Interviewer: What is the target, and where does the binder sit?

Designer: It is 4a-hydroxytetrahydrobiopterin dehydratase from Paramecium, possibly just one domain. A 63-residue minibinder lays its strands and helix against several target helices and nearby loops. Every binding verdict comes from a computed assessment of the interface, and the structures too are predicted, not measured.

Interviewer: The target sequence is MYRKLTSNSNQAIANVLGLKFLLRDYSEIAQKQFTKLSQDEVNQLLIIQELDENWNLNVNSLSRKYQFLKFQDSFSFMSQISQIADQMKHYPKWFNKNGLVQMDLMSPEAQGVTFKDVILAHSAEHIAQVIMSQPKTSIFDNCDIHLENLISSWNNNYQRIQGLNHVFERSVNYI

The starting binder, our first parent, is MRRPRPLFAFRSRDGSLEIRYFKDKNGRKRFIAVLLDEDGKVKERAEISSSEAFDYFLLVRSE

Co-folded model of the target and the binder:
């Protein structure tokens, strides 16, 4: 009787690759592979990583714009990307203004796109999706209350400073 | 048995492993890993995830 080969085939494929499926630390794998990818290879990797609809493949780079609702969201995005970039020792070229983040990824040592760029792009897409899917609760859950406290603090300091300026003006006038 | 033609495929240096990409009738992305014999005939096949396809692409390309 013919048996389904799916589970046996998965083990046979894993055996051919040996222990390579255990190398899931992308930073270690990326350090081994710094060569420039061909345009076809990059396109295939973008499709595999579900980046092909949102990421642009340029001649020697990948690019993407993210539009967040708040500056705090764009800063959180960039802050989380910076941690991954430090771990990979591979850094994006990017621009931020308000909620906009423009990312440009390239490997200068290869003068083009490498696996590092695709990994960082995939990480960025995941982080952006997480941030965009969260309820819009800032670290200032009661933003109006925080603003009122800041305004009150400014007004209190301003009144104190006006009192000091009054005293200072009297001192200057007697010079 | 006839199978859909892959939209792309990539093969290991020794020719023994190939990863094939398809879109099914519903437009979903599907990845098939294939072991090939010395004559290029399919010995084994398994559907893999996109995460596995990426890992295998990286490992195959790094040979």
């Amino acid at each position: 009787m013919y048996r389904k080969l799916t589970s046996n085939s998965n083990q046979a494929i894993a055996n051919v690759l040996g222990l390579k499926f255990l190398l899931r630390d992308y930073s270690e794998i990326a350090q081994k592979q710094f060569t420039k990818l061909s345009q076809d290879e990059v396109n295939q990797l973008l499709i595999i990583q579900e980046l092909d609809e949102n990421w642009n493949l340029n001649v020697n780079s990948l690019s993407r714009k993210y539009q967040f609702l708040k500056f705090q969201d764009s800063f959180s995005f960039m802050s989380q990307i910076s941690q991954i970039a430090d771990q990979m020792k591979h850094y994006p070229k990017w621009f931020n203004k308000n909620g906009l983040v423009q990312m440009d990824l390239m490997s200068p040592e290869a003068q083009g796109v490498t696996f590092k760029d695709v990994i960082l792009a995939h990480s960025a897409e995941h982080i952006a999706q997480v941030i965009m899917s969260q309820p819009k609760t800032s670290i200032f859950d009661n933003c109006d209350i925080h603003l009122e406290n800041l305004i009150s603090s400014w007004n209190n300091n301003y009144q104190r400073i006006q009192g000091l300026n009054h005293v200072f003006e009297r001192s200057v006038n007697y010079i | 048995m006839r199978r859909p033609r892959p939209l792309f495929a990539f093969r290991s240096r020794d020719g023994s492993l190939e990863i094939r990409y398809f879109k099914d009738k519903n437009g979903r992305k599907r990845f098939i890993a294939v072991l090939l014999d010395e004559d290029g005939k399919v010995k084994e096949r398994a559907e893999i995830s996109s995460s596995e396809a990426f890992d295998y692409f990286l490992l195959v390309r790094s040979e």

Take F to Y at position 8, where the first strand meets target Q44, I47 and I48. Is this variant predicted to out-bind the parent?

Designer: No, it falls short. Y8 keeps target Q44 and I47 but loses I48. The added hydroxyl may suit this greasy patch poorly.

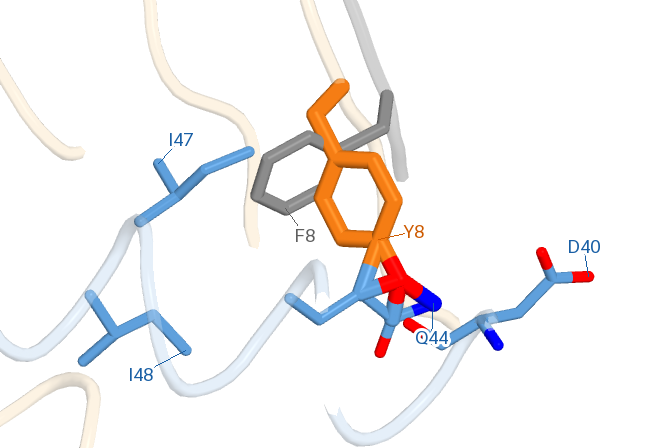
Binder F8Y near target Q44, I47 and I48, with the old side chain gray, the new orange and target residues blue. These views use one predicted model apiece and draw its polar contacts as dashes; the text follows the consensus of the predictions, so the two can differ.

Interviewer: Binder R61, on the helix, hydrogen-bonds to target T35 and the K36 backbone, touches F115 and forms a salt bridge with E41. Hypothetically, would R to M make binding worse or better?

Designer: Worse, in the prediction, with no reliable placement. Methionine has neither arginine's charge nor its hydrogen-bond donors, which probably matters here.

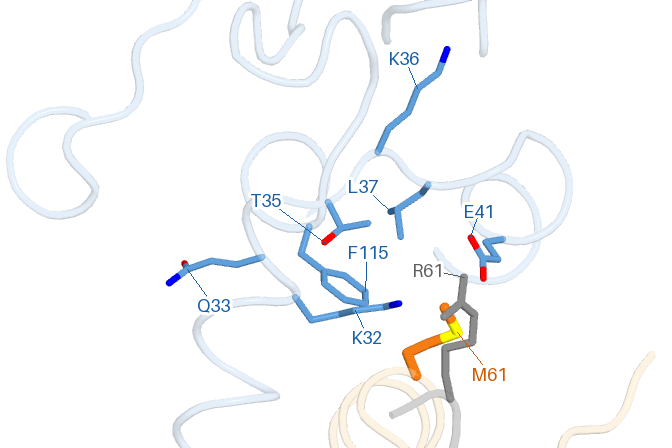
Binder R61M near target T35, K36, E41 and F115.

Interviewer: If we swap A to G at position 46, a fourth-strand contact with target N10, does the modelled hold change?

Designer: Not really, so the parent stays. Glycine only grazes target R3, N10 and I13, suggesting the methyl group contributes little.

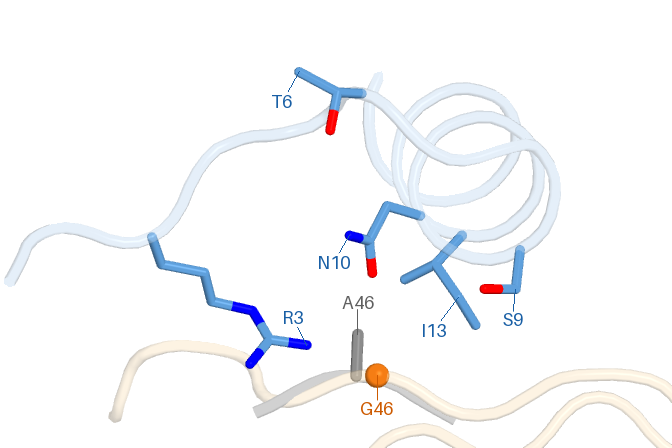
Binder A46G near target R3, N10 and I13.

Interviewer: Next is Y to M at helix position 56, which touches target L17. Is it expected to beat the parent?

Designer: No, it ties and isn't kept. M56 reaches target V16 and L17, while binder L17 loses its contact with target L17. Either side chain seems able to cover this nonpolar spot.

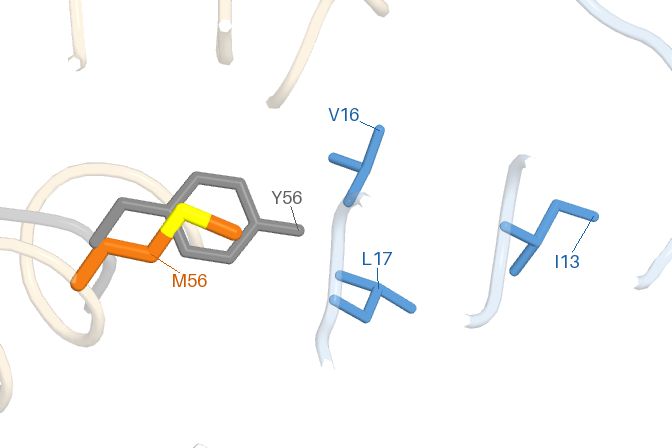
Binder Y56M near target I13, V16 and L17.

Interviewer: Now K to Y at 29, A to T at 33 and R to E at 61. In the third strand, K29 pairs with target D52 and bonds to the I47 backbone, and A33 touches target I13. R61 pairs with target E41. Worse or better?

Designer: Far worse, as predicted, with no trustworthy pose. Removing both salt bridges and bringing an acid toward target E41 could explain it, though no swap is isolated.

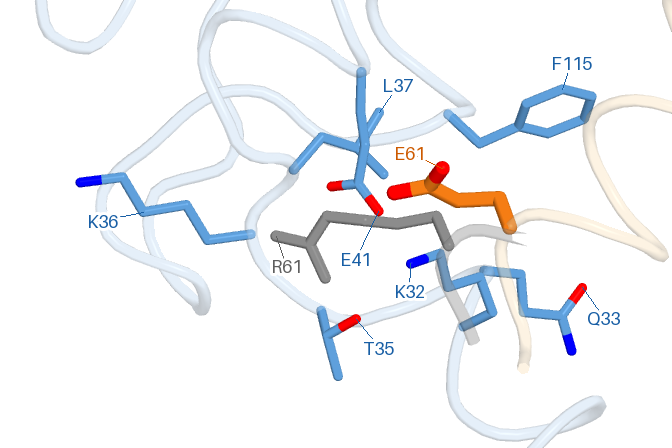
Binder R61E near target T35, K36 and E41.

Interviewer: What about F to M at 54 with D to Y at 55? On the helix, F54 meets target L45, Q49, F115 and I119, while D55 brushes target Y26. Does the computed hold differ?

Designer: Yes, it loses hold, and its placement is uncertain. Losing the ring may cost this parent some packing, but the new tyrosine could also be responsible.

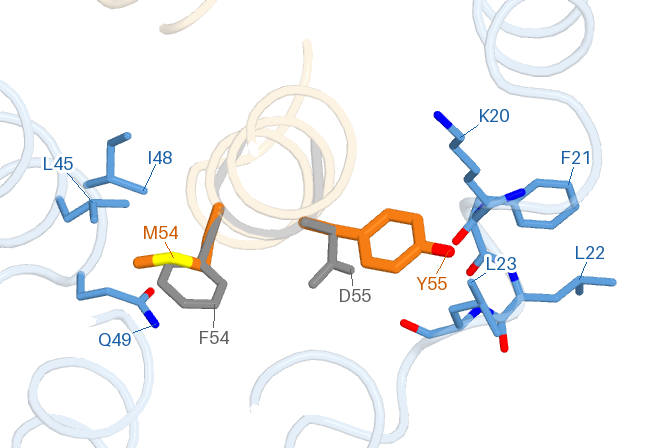
Binder F54M and D55Y laid onto the earlier pose, near target F21, L45, I48 and Q49.

Interviewer: Consider R to N at 30 and L to I at 35, both in the third strand. R30 has no stable partner, and L35 rests against target A12, I13 and V16. Can this variant out-bind the parent?

Designer: Yes, it is predicted to, and it becomes the parent. I35 keeps the same partners and N30 has none, so contacts don't explain the gain. Isoleucine's preference for strands might help, but neither swap is isolated.

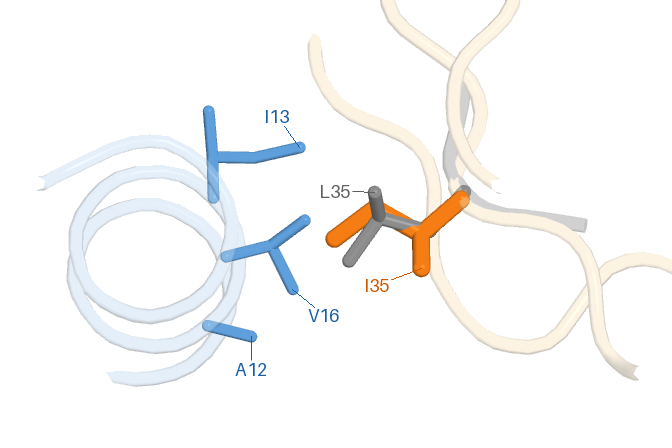
Binder L35I near target A12, I13 and V16.

Interviewer: Would P to L at position 6, in the first strand with no lasting target contact, be worse or better?

Designer: Worse, in the model. Leucine finds no partner either, and binder K29 loses its contacts with target I47. Proline's rigidity may help position the sheet.

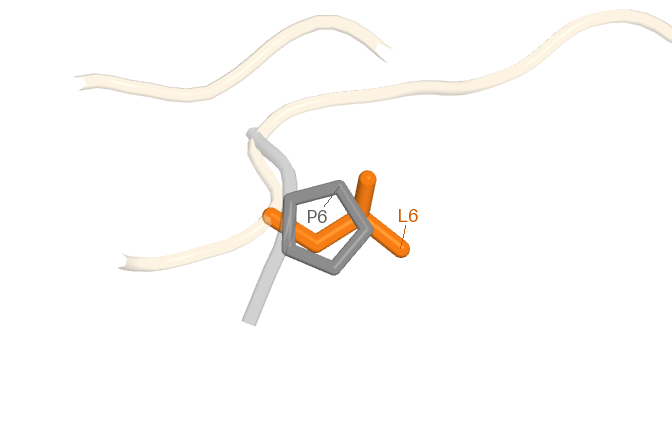
Binder P6L, with no target residue close enough to draw.

Interviewer: Suppose we swap N to Q at 26, a loop position with no steady contact, and F to Q at 54, whose ring now meets target Y26, L45, Q49, F115 and I119. Any change in hold?

Designer: Yes, a large predicted loss. Q26 stays unengaged. Q54 hydrogen-bonds to target Q49 and touches F115 but gives up the other partners. Binder F8 also loses target I48, and binder K29 loses target I47.

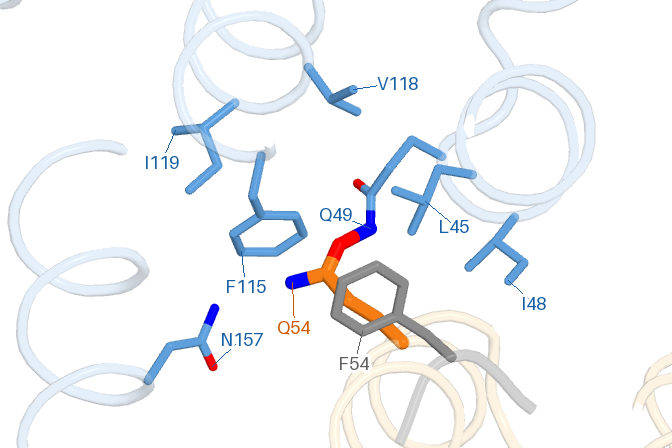
Binder F54Q near target L45, Q49, F115 and I119.

Interviewer: And F to Q at 54 alone, replacing that same ring: can it beat the parent?

Designer: No, it is computed to fall far short. Q54 engages only target Q49, and binder F8 and K29 suffer the same losses. This swap alone is enough to hurt, probably because nothing in this parent replaces the ring's packing.

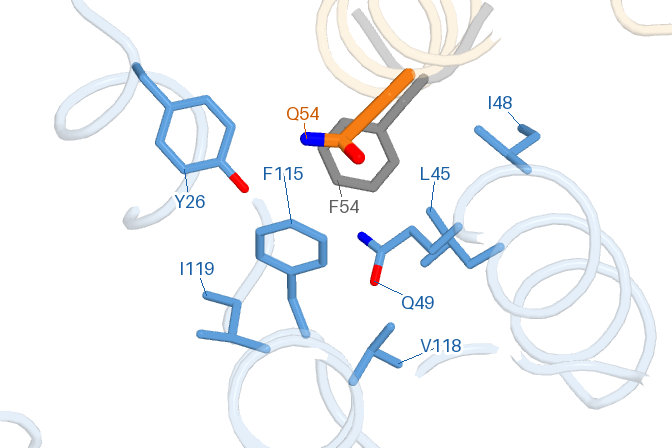
Binder F54Q near target Y26, L45, Q49 and F115.

Interviewer: Binder I48 sits in a loop without a steady target partner. Would I to F there make binding worse or better?

Designer: Far worse, by prediction, with no dependable pose. Contacts offer no explanation, though the bulkier ring might disturb the binder's own fold.

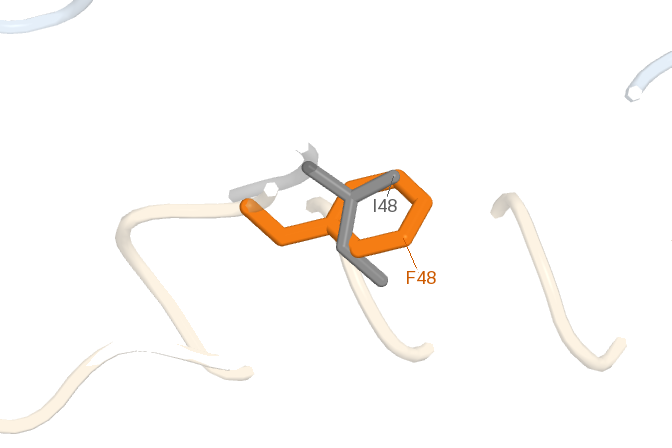
Binder I48F laid onto the earlier pose, with no target residue close enough to draw.

Interviewer: If we swap S to N at position 12, where the first strand just brushes target K20, does it hold differently?

Designer: Yes, it is predicted to hold better and becomes the parent. N12 touches target V16 and hydrogen-bonds to its backbone. The pose shifts, with binder L7 taking over target Q44 and I47 from F8 and adding a backbone hydrogen bond to Q44. The longer amide plausibly anchors this arrangement.

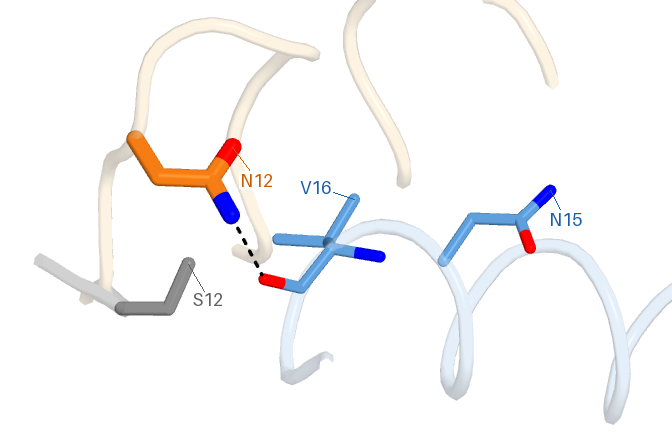
Binder S12N near target N15 and V16, with the old binder laid onto the new pose.

Interviewer: Next come R to L at 28, F to L at 31 and R to E at 61. R28 grazes target E50, F31 covers target I47 and I48, and R61 bonds to the target loop and E41. Can this out-bind the parent?

Designer: No, it falls far short in the prediction and has no reliable placement. Repulsion from target E41 and thinner cover over the isoleucines are both plausible, but can't be separated.

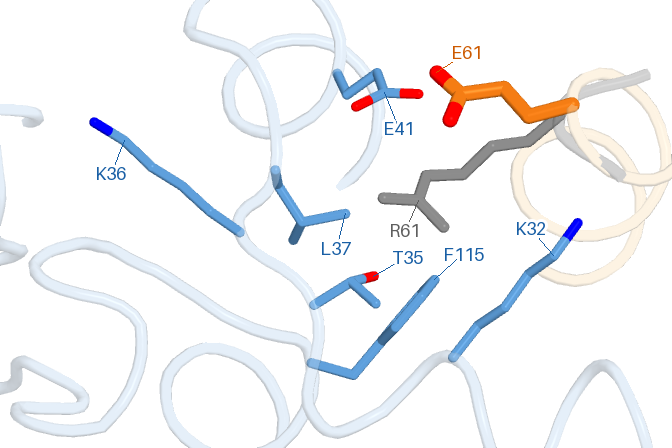
Binder R61E laid onto the earlier pose, near target T35, K36 and E41.

Interviewer: Take S to A at 16, L to F at 58 and E to Q at 63. S16, in the second strand, skims target V16; helix residue L58 touches target F115; and terminal E63 skims target K20 and K32. Worse or better?

Designer: Better, as modelled, and all three carry forward. A16 still only skims V16. F58 meets target I29, Q33 and F115, with a backbone hydrogen bond to Q33. Q63 hydrogen-bonds to target K20 and the L17 backbone. Fuller packing and new hydrogen bonds may both help, so no swap gets sole credit.

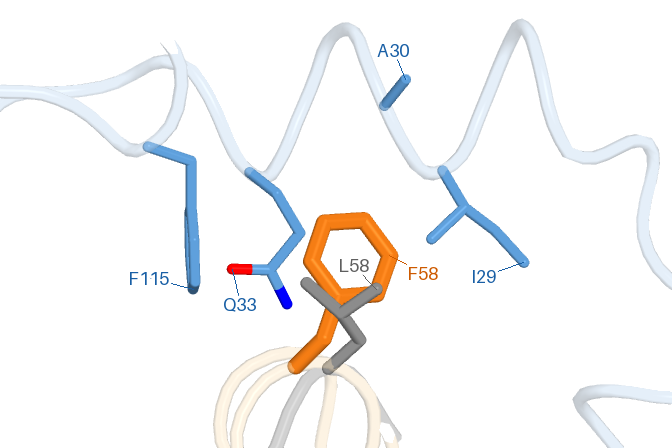
Binder L58F near target I29, Q33 and F115.

Interviewer: Now I to M at 32 and R to Y at 45, strand positions touching target Y2, plus Q to E at 63, which bonds to target L17 and K20. Does the hold change?

Designer: Yes, it is expected to weaken. Neither M32 nor Y45 keeps target Y2, and E63 trades its hydrogen bonds for contact with target K32. Any of those losses could matter.

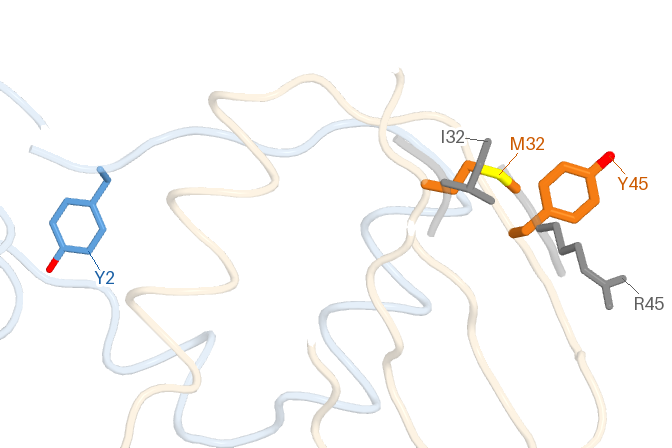
Binder R45Y and I32M near target Y2.

Interviewer: Try F to E at 10, in the first strand against target V16 and L17, with R to M at 61, which bonds to target Q33, T35, K36 and E41. Can it beat the parent?

Designer: No, it is predicted to fall short. E10 keeps target L17 and gains a salt bridge with K20, but loses V16. M61 touches target E41 and F115 without any polar bonds. The new charge pair apparently can't repay the combined losses.

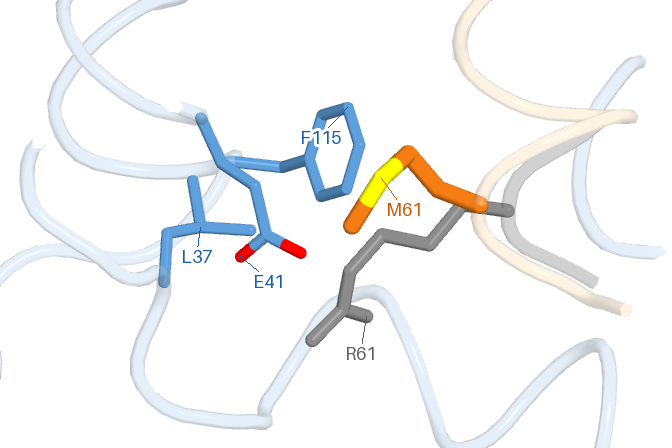
Binder R61M near target L37, E41 and F115, with the old binder laid onto the new pose.

Interviewer: In the current parent, F54 meets target L45, Q49, F115 and I119. Would F to Q here be worse or better?

Designer: Better, in this prediction, and it becomes the parent. Q54 hydrogen-bonds to target Q49 and touches F115, while binder F58 picks up target L45. Perhaps F58 now supplies packing that the earlier leucine couldn't, making glutamine affordable. That is an inference, since the pose and other residues have changed too.

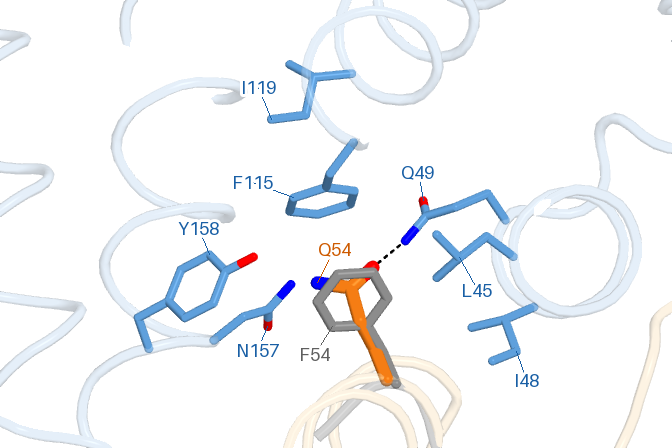
Binder F54Q near target L45, Q49, F115 and I119.

Interviewer: What if we swap F to L at 10, V to E at 60 and S to F at 62? F10 covers target V16 and L17. On the helix, V60 grazes target L17, and S62 grazes target I29 and K32. Does it hold differently?

Designer: Yes, the predicted hold drops sharply. F62 gains target R24, I29 and K32, but L10 has no stable partner and E60 sits near target E41. Lost packing and like-charge repulsion probably outweigh the additions.

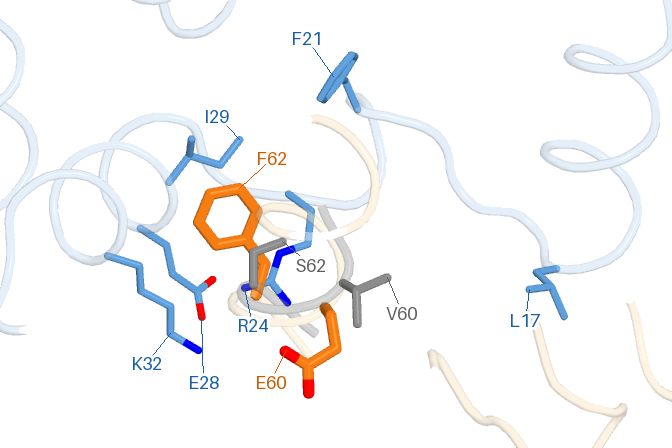
Binder S62F and V60E near target L17, R24, I29 and K32.

Interviewer: Which design comes out best?

Designer: The one carrying S12N, S16A, R30N, L35I, F54Q, L58F and E63Q. It is predicted to bind far better than the start, with a confidently modelled interface.

Its sequence is MRRPRPLFAFRNRDGALEIRYFKDKNGRKNFIAVILDEDGKVKERAEISSSEAQDYFFLVRSQ

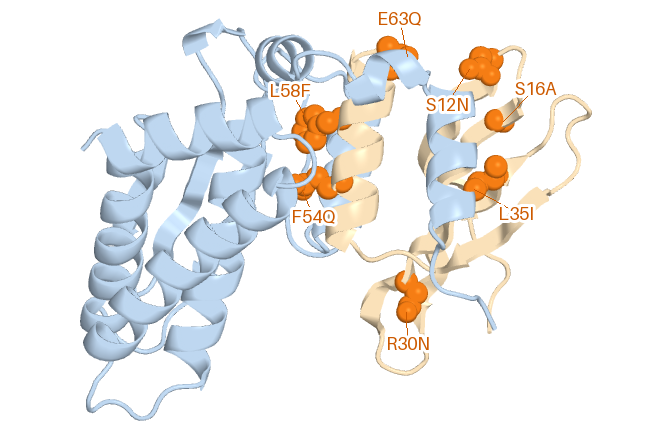
The final complex, with the target pale blue, the binder pale orange and side chains that differ from the start as orange spheres.

Interviewer: So what does this target want from a binder?

Designer: The predictions favor nonpolar cover over its exposed helices: binder L7, Y21 and F31 around target I47 and I48, F10 on target V16 and L17, I35 on target A12 and I13, and F57 and F58 around target L45. They favor polar partners alongside, with binder R61 at target E41 and the neighboring loop, K29 at target D52, and N12 at the target V16 backbone.

Position 54 depends on its surroundings: phenylalanine is favored in the earlier parent, and glutamine facing target Q49 in the later one that includes F58. Positions 46 and 56 tolerate the swaps tried. The predictions argue against replacing R61 or putting acids near target E41, and against leucine at binder position 6 or phenylalanine at 48, even though neither position had a steady target contact when swapped.